User: The target is a cupin type-2 domain-containing protein from the Microgenomates group, possibly just one domain of it.
Its sequence: MNHKENIDTLPTEQIHDGTAFVKRLVRVGKKNGRLQTFNYAWIKKGGQLESHAHPDGIEYYYFLSGSGKMLLDKDWLDVNSGDFVIVPPKTTHSLKNPHNEDLKFLTIRTLLT
The starting binder, an antibody Fv: VH: QVQLQQSDAELVKPGASVKISCKASGYTFTNHNMHWVKQKPEQGLEWIGYIDPYLGTTKYNEKFKGKATLTADKSSSTAYMQLNSLTSEDSAVYFCKMNSFDYWGQGTTLTVSS VL: DIVMTQSQKFMSTSLGNRVSVTCKASQNIWKSLAWFQQKPGQSPKTLIYSADERHSGVPDRFTGSGSGTDFTLTINNVQSEDLAEYFCQQYVNNPYTFGGGTKLEIK

Co-folded model of the target and the binder:
Amino acid sequence: MNHKENIDTLPTEQIHDGTAFVKRLVRVGKKNGRLQTFNYAWIKKGGQLESHAHPDGIEYYYFLSGSGKMLLDKDWLDVNSGDFVIVPPKTTHSLKNPHNEDLKFLTIRTLLT
Amino acid sequence: QVQLQQSDAELVKPGASVKISCKASGYTFTNHNMHWVKQKPEQGLEWIGYIDPYLGTTKYNEKFKGKATLTADKSSSTAYMQLNSLTSEDSAVYFCKMNSFDYWGQGTTLTVSS
Amino acid sequence: DIVMTQSQKFMSTSLGNRVSVTCKASQNIWKSLAWFQQKPGQSPKTLIYSADERHSGVPDRFTGSGSGTDFTLTINNVQSEDLAEYFCQQYVNNPYTFGGGTKLEIK
Repeated sequence: MNHKENIDTLPTEQIHDGTAFVKRLVRVGKKNGRLQTFNYAWIKKGGQLESHAHPDGIEYYYFLSGSGKMLLDKDWLDVNSGDFVIVPPKTTHSLKNPHNEDLKFLTIRTLLT
Repeated sequence: QVQLQQSDAELVKPGASVKISCKASGYTFTNHNMHWVKQKPEQGLEWIGYIDPYLGTTKYNEKFKGKATLTADKSSSTAYMQLNSLTSEDSAVYFCKMNSFDYWGQGTTLTVSS
Repeated sequence: DIVMTQSQKFMSTSLGNRVSVTCKASQNIWKSLAWFQQKPGQSPKTLIYSADERHSGVPDRFTGSGSGTDFTLTINNVQSEDLAEYFCQQYVNNPYTFGGGTKLEIK
């Protein structure tokens, strides 16, 4: 297992319409304790992650650059560089980039038990 | 409980237009995209497009650009699909769907007949 | 367009058996695949999203697997109510194409 890598060496996965992408920084369900995912992600102009919820875990967002709109439960939030958002279990959330710059962020998802 | 209630079956003549409605209940209408799907017997399912009722933006399958127009009315929590210049090829069951895969409406049968 | 191929148009089985419905994408779709069930005379119902996640209320005898281009819906302990047509759909690239469907018959 490599202890240091650069995201430039990691494979890119496409989530949506050539506009939303992810790189997985850790593998789900292996020797990471309760950590499910740790991802670097970005959404291009006009892209989005459709609304959904996770039944079993807490998801953390940390926004690196750009700006966007995020649904958290019933509230729409403006999200910007340096913001972080905690998404409780079973909480509906979505993320949209109506702006020209890429919206870049980290996500962490943890199991409750 | 999420429900998507679509308008009744339509019998229309070639060349006409029709507007199919999809009324959402049990969730906040503007928080989720609304997709539309066409089903012809024995020919399967075709994705038409979606509307984002929060931003007011749309995406279309290129095959349906010019044929379908998607709109949404926030005040009534209702999405609409207008189909123009109808031909017999437009005869099908049309579904609305919350997001890419969440919940489906009951379908609206369109029959285009002279 | 991404072509989604369900090579088996019809399948027959008996109650309690295990069946597998396959779906192949013409290019990499990672895990952006859903499975739908359509019973005769009804609208489709979502079974699986993200290739292997069960939608709300779906019995655990339905499982999805695969990534990339090759995907499988497995139905364990088939019940009489599983008589339906099963479709896959990719939602990674516009247009979000469906497979041709697999009709499951139960003897």
Where is the site?

Advisor: It spans strands and loops, mainly target T12 to T19, Q48 to S51, and a patch including K69, L71, W76 and K96. Numbering runs sequentially along each chain, without an antibody scheme. All structures and binding effects here are computed, not measured. Each trial is compared with the reference, the best design so far.

User: Would heavy-chain N31->E with N99->D disrupt binding?

Advisor: Yes, predicted binding is severely disrupted. In the reference, N31 in CDR-H1 rests on target L71 and hydrogen-bonds to W76, while N99 in CDR-H3 lies against target E50 and hydrogen-bonds to S51. The variant has no reliable pose, perhaps because D99 puts like charge beside target E50.

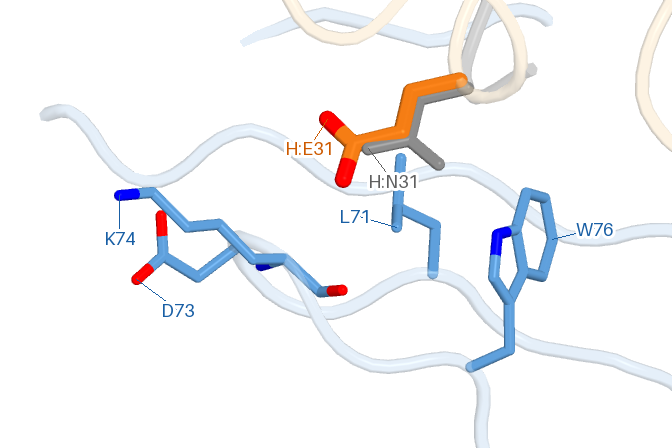
Heavy-chain N31->E overlaid on the reference pose near target L71 and W76, with the old side chain gray, the new orange and target residues blue. Here and below, any dashes link polar atoms that lie close in one sampled model; the text follows the consensus of the predictions, so the two can differ.

User: Briefly, how do heavy-chain N31->M and Y54->E change binding?

Advisor: They sharply erode predicted binding, leaving the placement uncertain. Methionine cannot reproduce N31's hydrogen bond to target W76, and glutamate removes the CDR-H2 ring that lies against target K69 and W76. Either loss could matter.

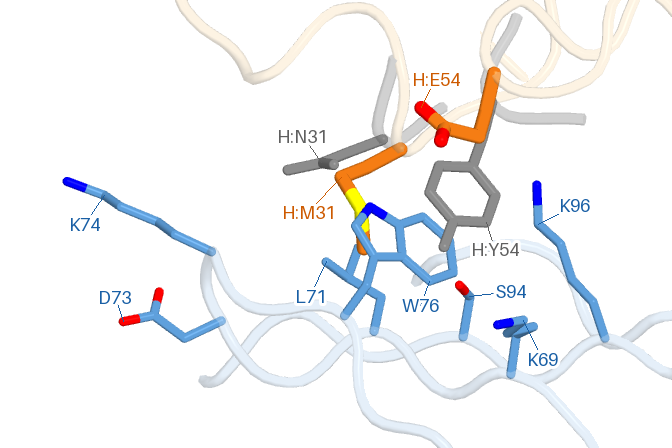
Heavy-chain N31->M and Y54->E overlaid near target K69, L71 and W76.

User: My colleague thinks heavy-chain Y54->K with L55->W binds more poorly than the reference. Is that true?

Advisor: Yes, the prediction is far poorer, with no dependable pose. Lysine would replace a ring with positive charge near target K69, and tryptophan may crowd the spot where L55 meets target K96.

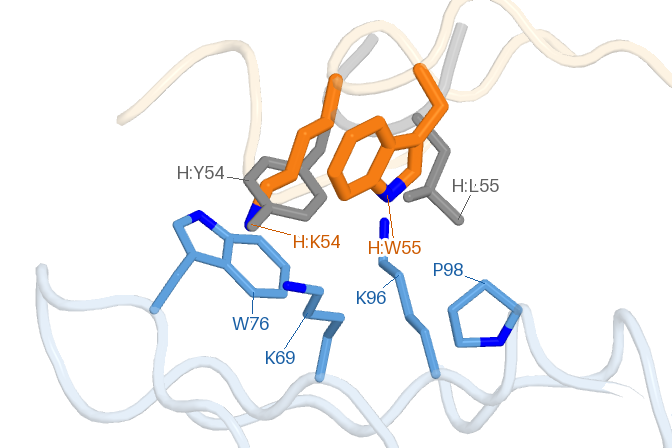
Heavy-chain Y54->K and L55->W overlaid near target K69, W76 and K96.

User: Would heavy-chain D52->R with light-chain Y96->H disrupt binding?

Advisor: Yes, heavily, according to the prediction. Heavy-chain D52 forms a salt bridge with target K96, and light-chain Y96 in CDR-L3 hydrogen-bonds to target D17. No convincing complex emerges, plausibly because arginine turns the salt bridge into repulsion.

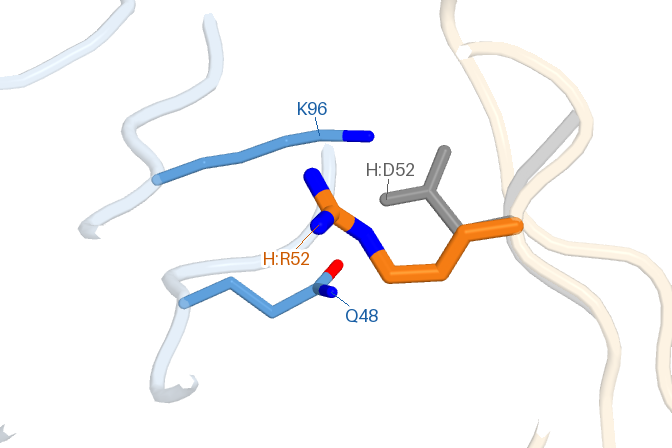
Heavy-chain D52->R overlaid near target Q48 and K96.

User: What do heavy-chain Y54->H and light-chain S32->I do to binding?

Advisor: They greatly weaken predicted binding, and the pose becomes unreliable. Histidine offers target K69 and W76 a smaller, more polar ring. Light-chain S32 in CDR-L1 only grazes target Q14 and I15, where branched isoleucine might not fit.

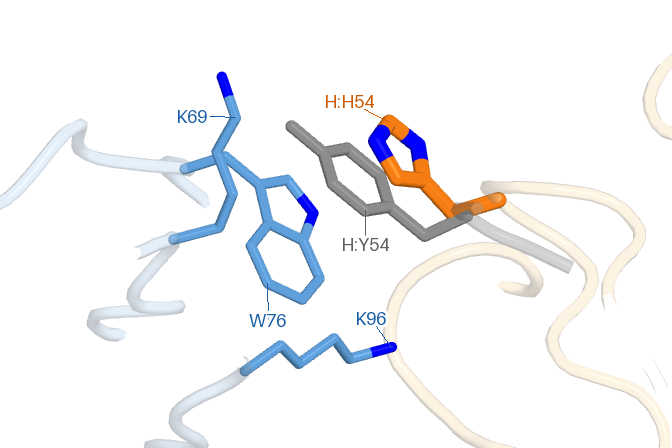
Heavy-chain Y54->H overlaid near target K69, W76 and K96.

User: Is my colleague right to expect poorer binding from heavy-chain Y54->F with N99->G?

Advisor: Yes, predicted binding is much poorer, without a settled pose. Phenylalanine keeps the ring and drops only the hydroxyl, whereas glycine removes the side chain that meets target E50 and S51. That makes N99->G a natural suspect, though the trial cannot separate them.

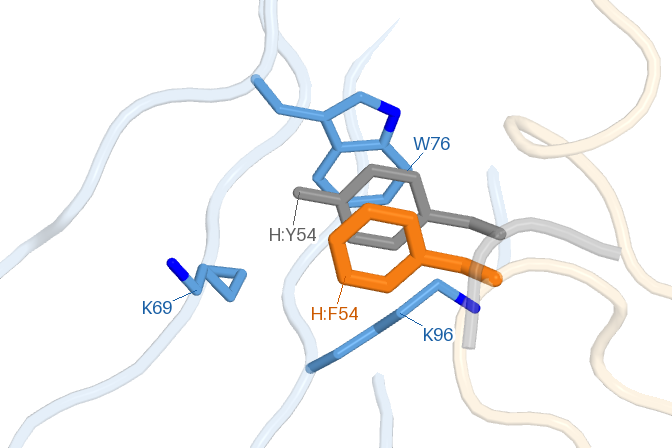
Heavy-chain Y54->F beside target K69, W76 and K96.

User: Would heavy-chain N33->E with H35->R disturb binding?

Advisor: Yes, the modelled loss is large. Both original residues hydrogen-bond to target E50, and N33 also bonds to target Q48. The variant finds no trustworthy placement. Glutamate may repel target E50, and arginine, despite its suitable charge, may be too long.

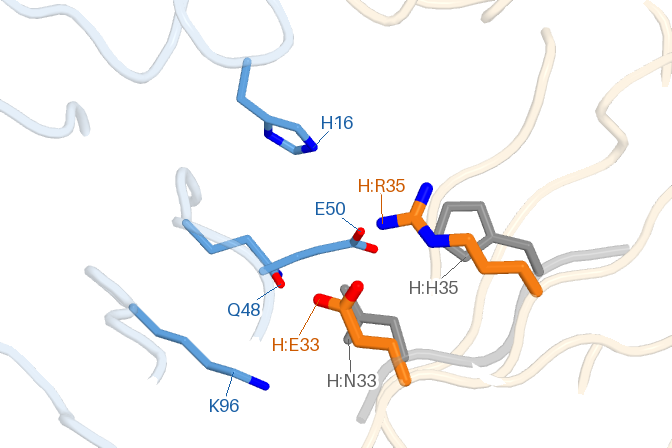
Heavy-chain N33->E and H35->R overlaid near target Q48 and E50.

User: What is the effect of heavy-chain D52->E with K59->S?

Advisor: Predicted binding drops steeply, and the pose is unresolved. Glutamate keeps the charge that pairs with target K96 but reaches one carbon farther, which may strain the fit. Serine removes a positive charge that lightly brushes target D17.

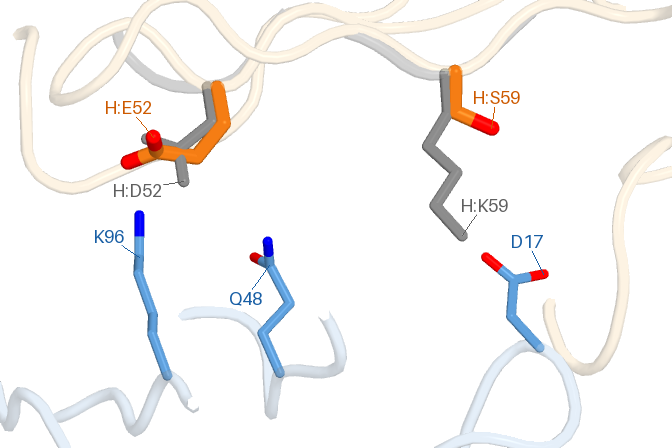
Heavy-chain D52->E and K59->S overlaid near target D17, Q48 and K96.

User: My colleague suspects heavy-chain Y54->P with light-chain N93->R trails the reference. Does it?

Advisor: Yes, by a wide predicted margin, with no credible pose. Proline removes the aromatic surface against target K69 and W76 and may reshape CDR-H2. Arginine may overshoot the hydrogen bond that light-chain N93 makes to target Q14.

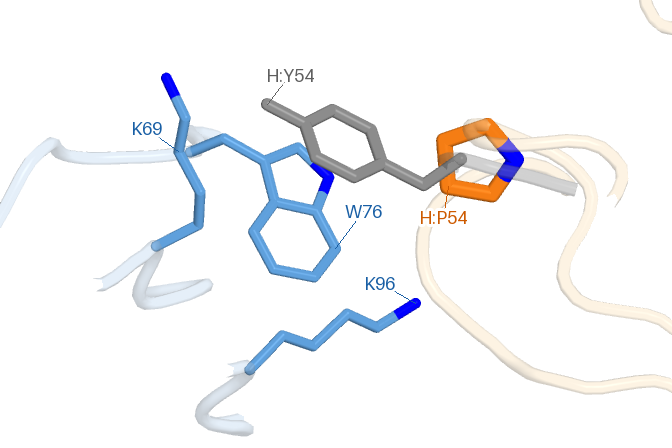
Heavy-chain Y54->P beside target K69, W76 and K96.

User: Would heavy-chain L55->Y with light-chain V92->A disrupt binding?

Advisor: Yes, the expected damage is severe, and the placement is uncertain. Tyrosine adds bulk beside target K96. Light-chain V92 presses against target Q14, and its backbone hydrogen-bonds to Q14 and D17. Alanine could keep those bonds in principle, but offers less packing.

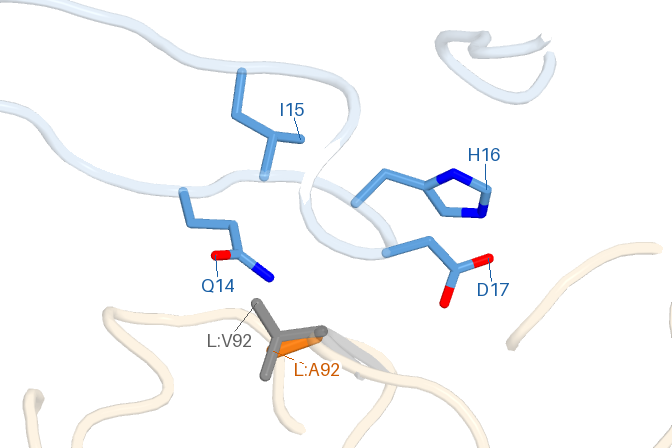
Light-chain V92->A overlaid near target Q14 to D17.

User: How do heavy-chain N31->H and light-chain Y96->K change binding?

Advisor: They boost predicted binding, and this variant becomes the reference. Heavy-chain H31 gives up the hydrogen bond to target W76 but nestles against L71, K74 and W76, and its backbone bonds to target S51. Light-chain K96 loses tyrosine's hydrogen bond and packing with target D17, only skimming it. The ring's broader contact may explain the gain, though lysine's charge could also suit D17. Neither mutation is tested alone.

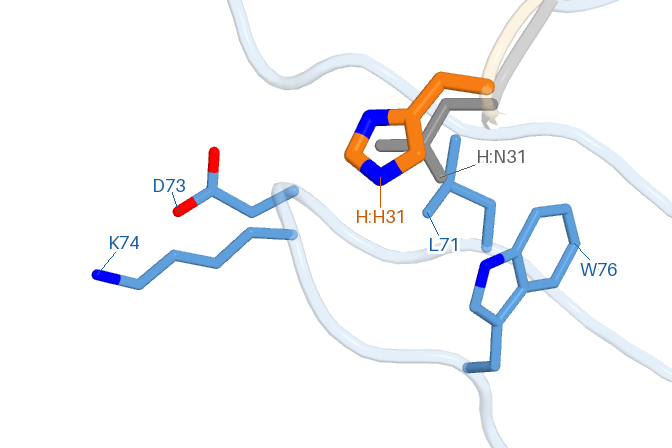
Heavy-chain N31->H beside target L71, K74 and W76.

User: Does heavy-chain H31->T with light-chain S32->F bind more poorly, as my colleague thinks?

Advisor: Yes, far more poorly in the prediction, which yields no firm pose. Threonine is probably too short to span target L71, K74 and W76 as histidine does, and phenylalanine may crowd target Q14 and I15.

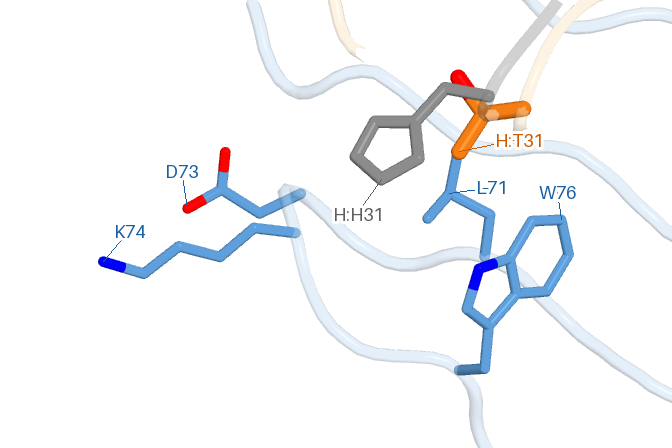
Heavy-chain H31->T overlaid near target L71, K74 and W76.

User: Would heavy-chain D52->S with light-chain Y49->F disrupt binding?

Advisor: Yes, predicted binding falls drastically, with no dependable pose. In this reference, heavy-chain D52 both pairs with target K96 and hydrogen-bonds to Q48, and serine cannot form the salt bridge. Light-chain Y49 is a framework residue without lasting target contact, so D52->S seems the likelier cause.

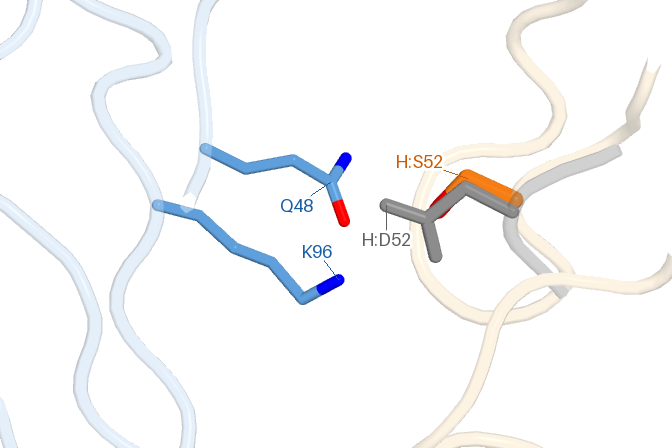
Heavy-chain D52->S overlaid near target Q48 and K96.

User: Briefly, what do heavy-chain Y50->L and light-chain Y49->H do?

Advisor: They strengthen predicted binding, so both join the reference. Heavy-chain Y50 in CDR-H2 hydrogen-bonds to target D17, whereas leucine makes no persistent target contact, and light-chain N94 gains a hydrogen bond to D17. Light-chain position 49 has no stable target contact before or after. The smaller leucine may let D17 settle against CDR-L3, but the contacts do not fully explain the gain.

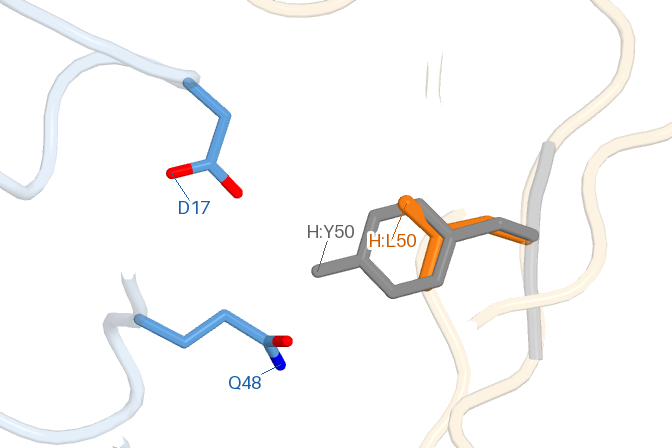
Heavy-chain Y50->L beside target D17 and Q48.

User: My colleague expects heavy-chain L55->D with light-chain W30->T to bind worse. What is your view?

Advisor: The prediction agrees, and the drop is large. Heavy-chain D55 loses leucine's contact with target K96 despite the complementary charge. Light-chain T30 keeps target E13 but no longer covers Q14. Heavy-chain D52 also loses its bond to target Q48, and light-chain N94 shifts its bond to the backbone of target D17. Nonpolar surface appears to matter at one or both positions.

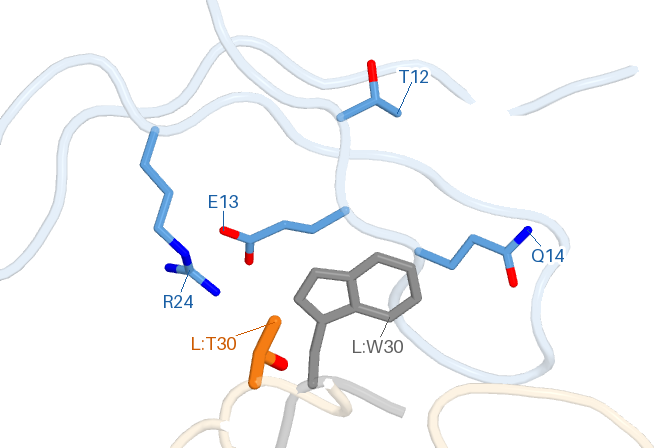
Light-chain W30->T beside target E13 and Q14.

User: Would light-chain S32->N with Y91->G disrupt binding?

Advisor: Yes, predicted binding is weaker. Both original residues make only glancing contact. N32 now hydrogen-bonds to the backbone of target Q14 and H16 and leans on I15, G91 makes a backbone bond with target D17, and light-chain K96 packs against D17. However, light-chain N94 loses its bond to D17. That loss, or a looser CDR-L3 with glycine, may outweigh the new contacts.

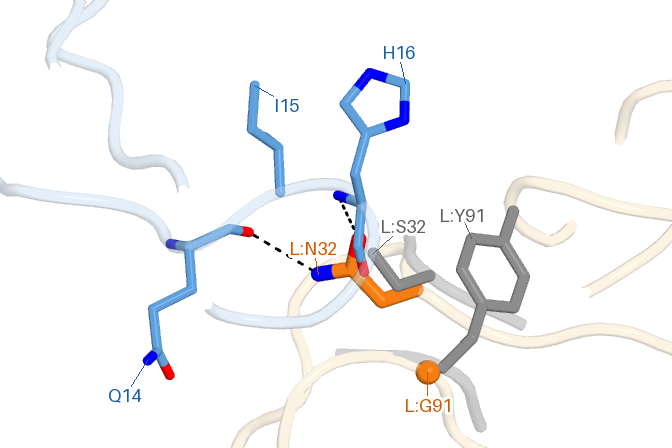
Light-chain S32->N and Y91->G beside target Q14, I15 and H16.

User: How do heavy-chain T30->L and Y54->G affect binding?

Advisor: They erode predicted binding badly, leaving no reliable pose. T30 just brushes target W76, while Y54 in this reference lies against target K69, W76 and K96. Glycine strips away that whole surface, which leucine at position 30 seems unable to replace.

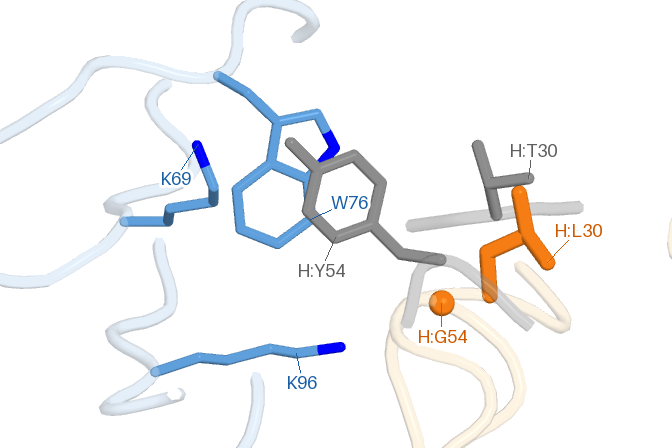
Heavy-chain T30->L and Y54->G beside target K69, W76 and K96.

User: Is my colleague right that heavy-chain D52->E with L55->F binds more poorly?

Advisor: Yes, predicted binding is far poorer. E52 keeps the bonds to target Q48 and K96, F55 extends its contact from target K96 to K69 and W76, and heavy-chain K59 gains a bond to the backbone of target G46. Yet three heavy-chain residues lose packing: H31 with target W76, N33 with E50, and Y54 with K69. The larger side chains may push their neighbors out of place.

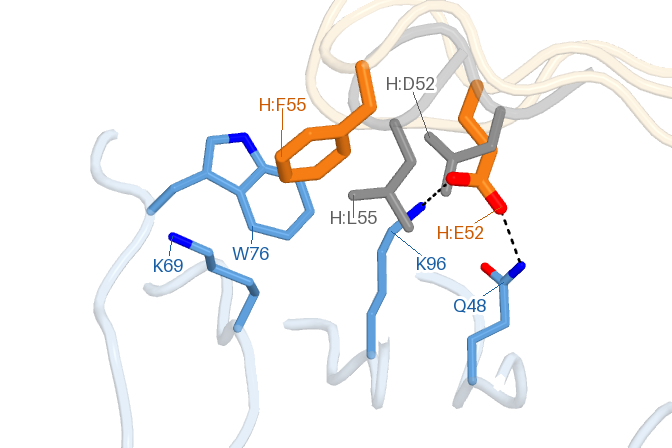
Heavy-chain D52->E and L55->F beside target Q48, K69, W76 and K96.

User: Which design is best overall?

Advisor: The one with heavy-chain N31->H and Y50->L plus light-chain Y49->H and Y96->K. Its predicted binding is far better than the start's, and its modelled interface is confident.
Its sequence: VH: QVQLQQSDAELVKPGASVKISCKASGYTFTHHNMHWVKQKPEQGLEWIGLIDPYLGTTKYNEKFKGKATLTADKSSSTAYMQLNSLTSEDSAVYFCKMNSFDYWGQGTTLTVSS VL: DIVMTQSQKFMSTSLGNRVSVTCKASQNIWKSLAWFQQKPGQSPKTLIHSADERHSGVPDRFTGSGSGTDFTLTINNVQSEDLAEYFCQQYVNNPKTFGGGTKLEIK

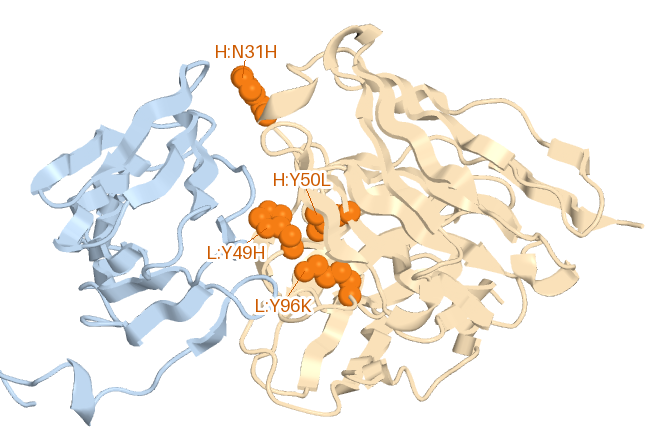
The final complex, with the target pale blue, the binder pale orange and side chains that differ from the start as orange spheres.

User: What does this target want from a binder?

Advisor: The predictions favor compact hydrogen-bonding residues around target E50 and S51, supplied by heavy-chain H32, N33, H35, N99 and S100. They favor a short acid at heavy-chain 52 for target Q48 and K96. Across the patch from target K69 to W76 and on to K96, they favor histidine at heavy-chain 31, tyrosine at 54 and a moderately sized leucine at 55.

At target E13 and Q14, they favor the broad ring of light-chain W30, the packing and backbone bond of V92, and the amide of N93. Target D17 is met by a hydrogen bond from light-chain N94 and a salt bridge from heavy-chain K59, and needs no tyrosine at heavy-chain 50 or light-chain 96.

The predictions argue against acids beside target E50, positive charge facing target K69 or K96, replacing heavy-chain D52 or Y54, and enlarging heavy-chain 55 or light-chain 32. Because every trial pairs two mutations, these preferences are inferences, and extra contacts alone do not ensure better predicted binding.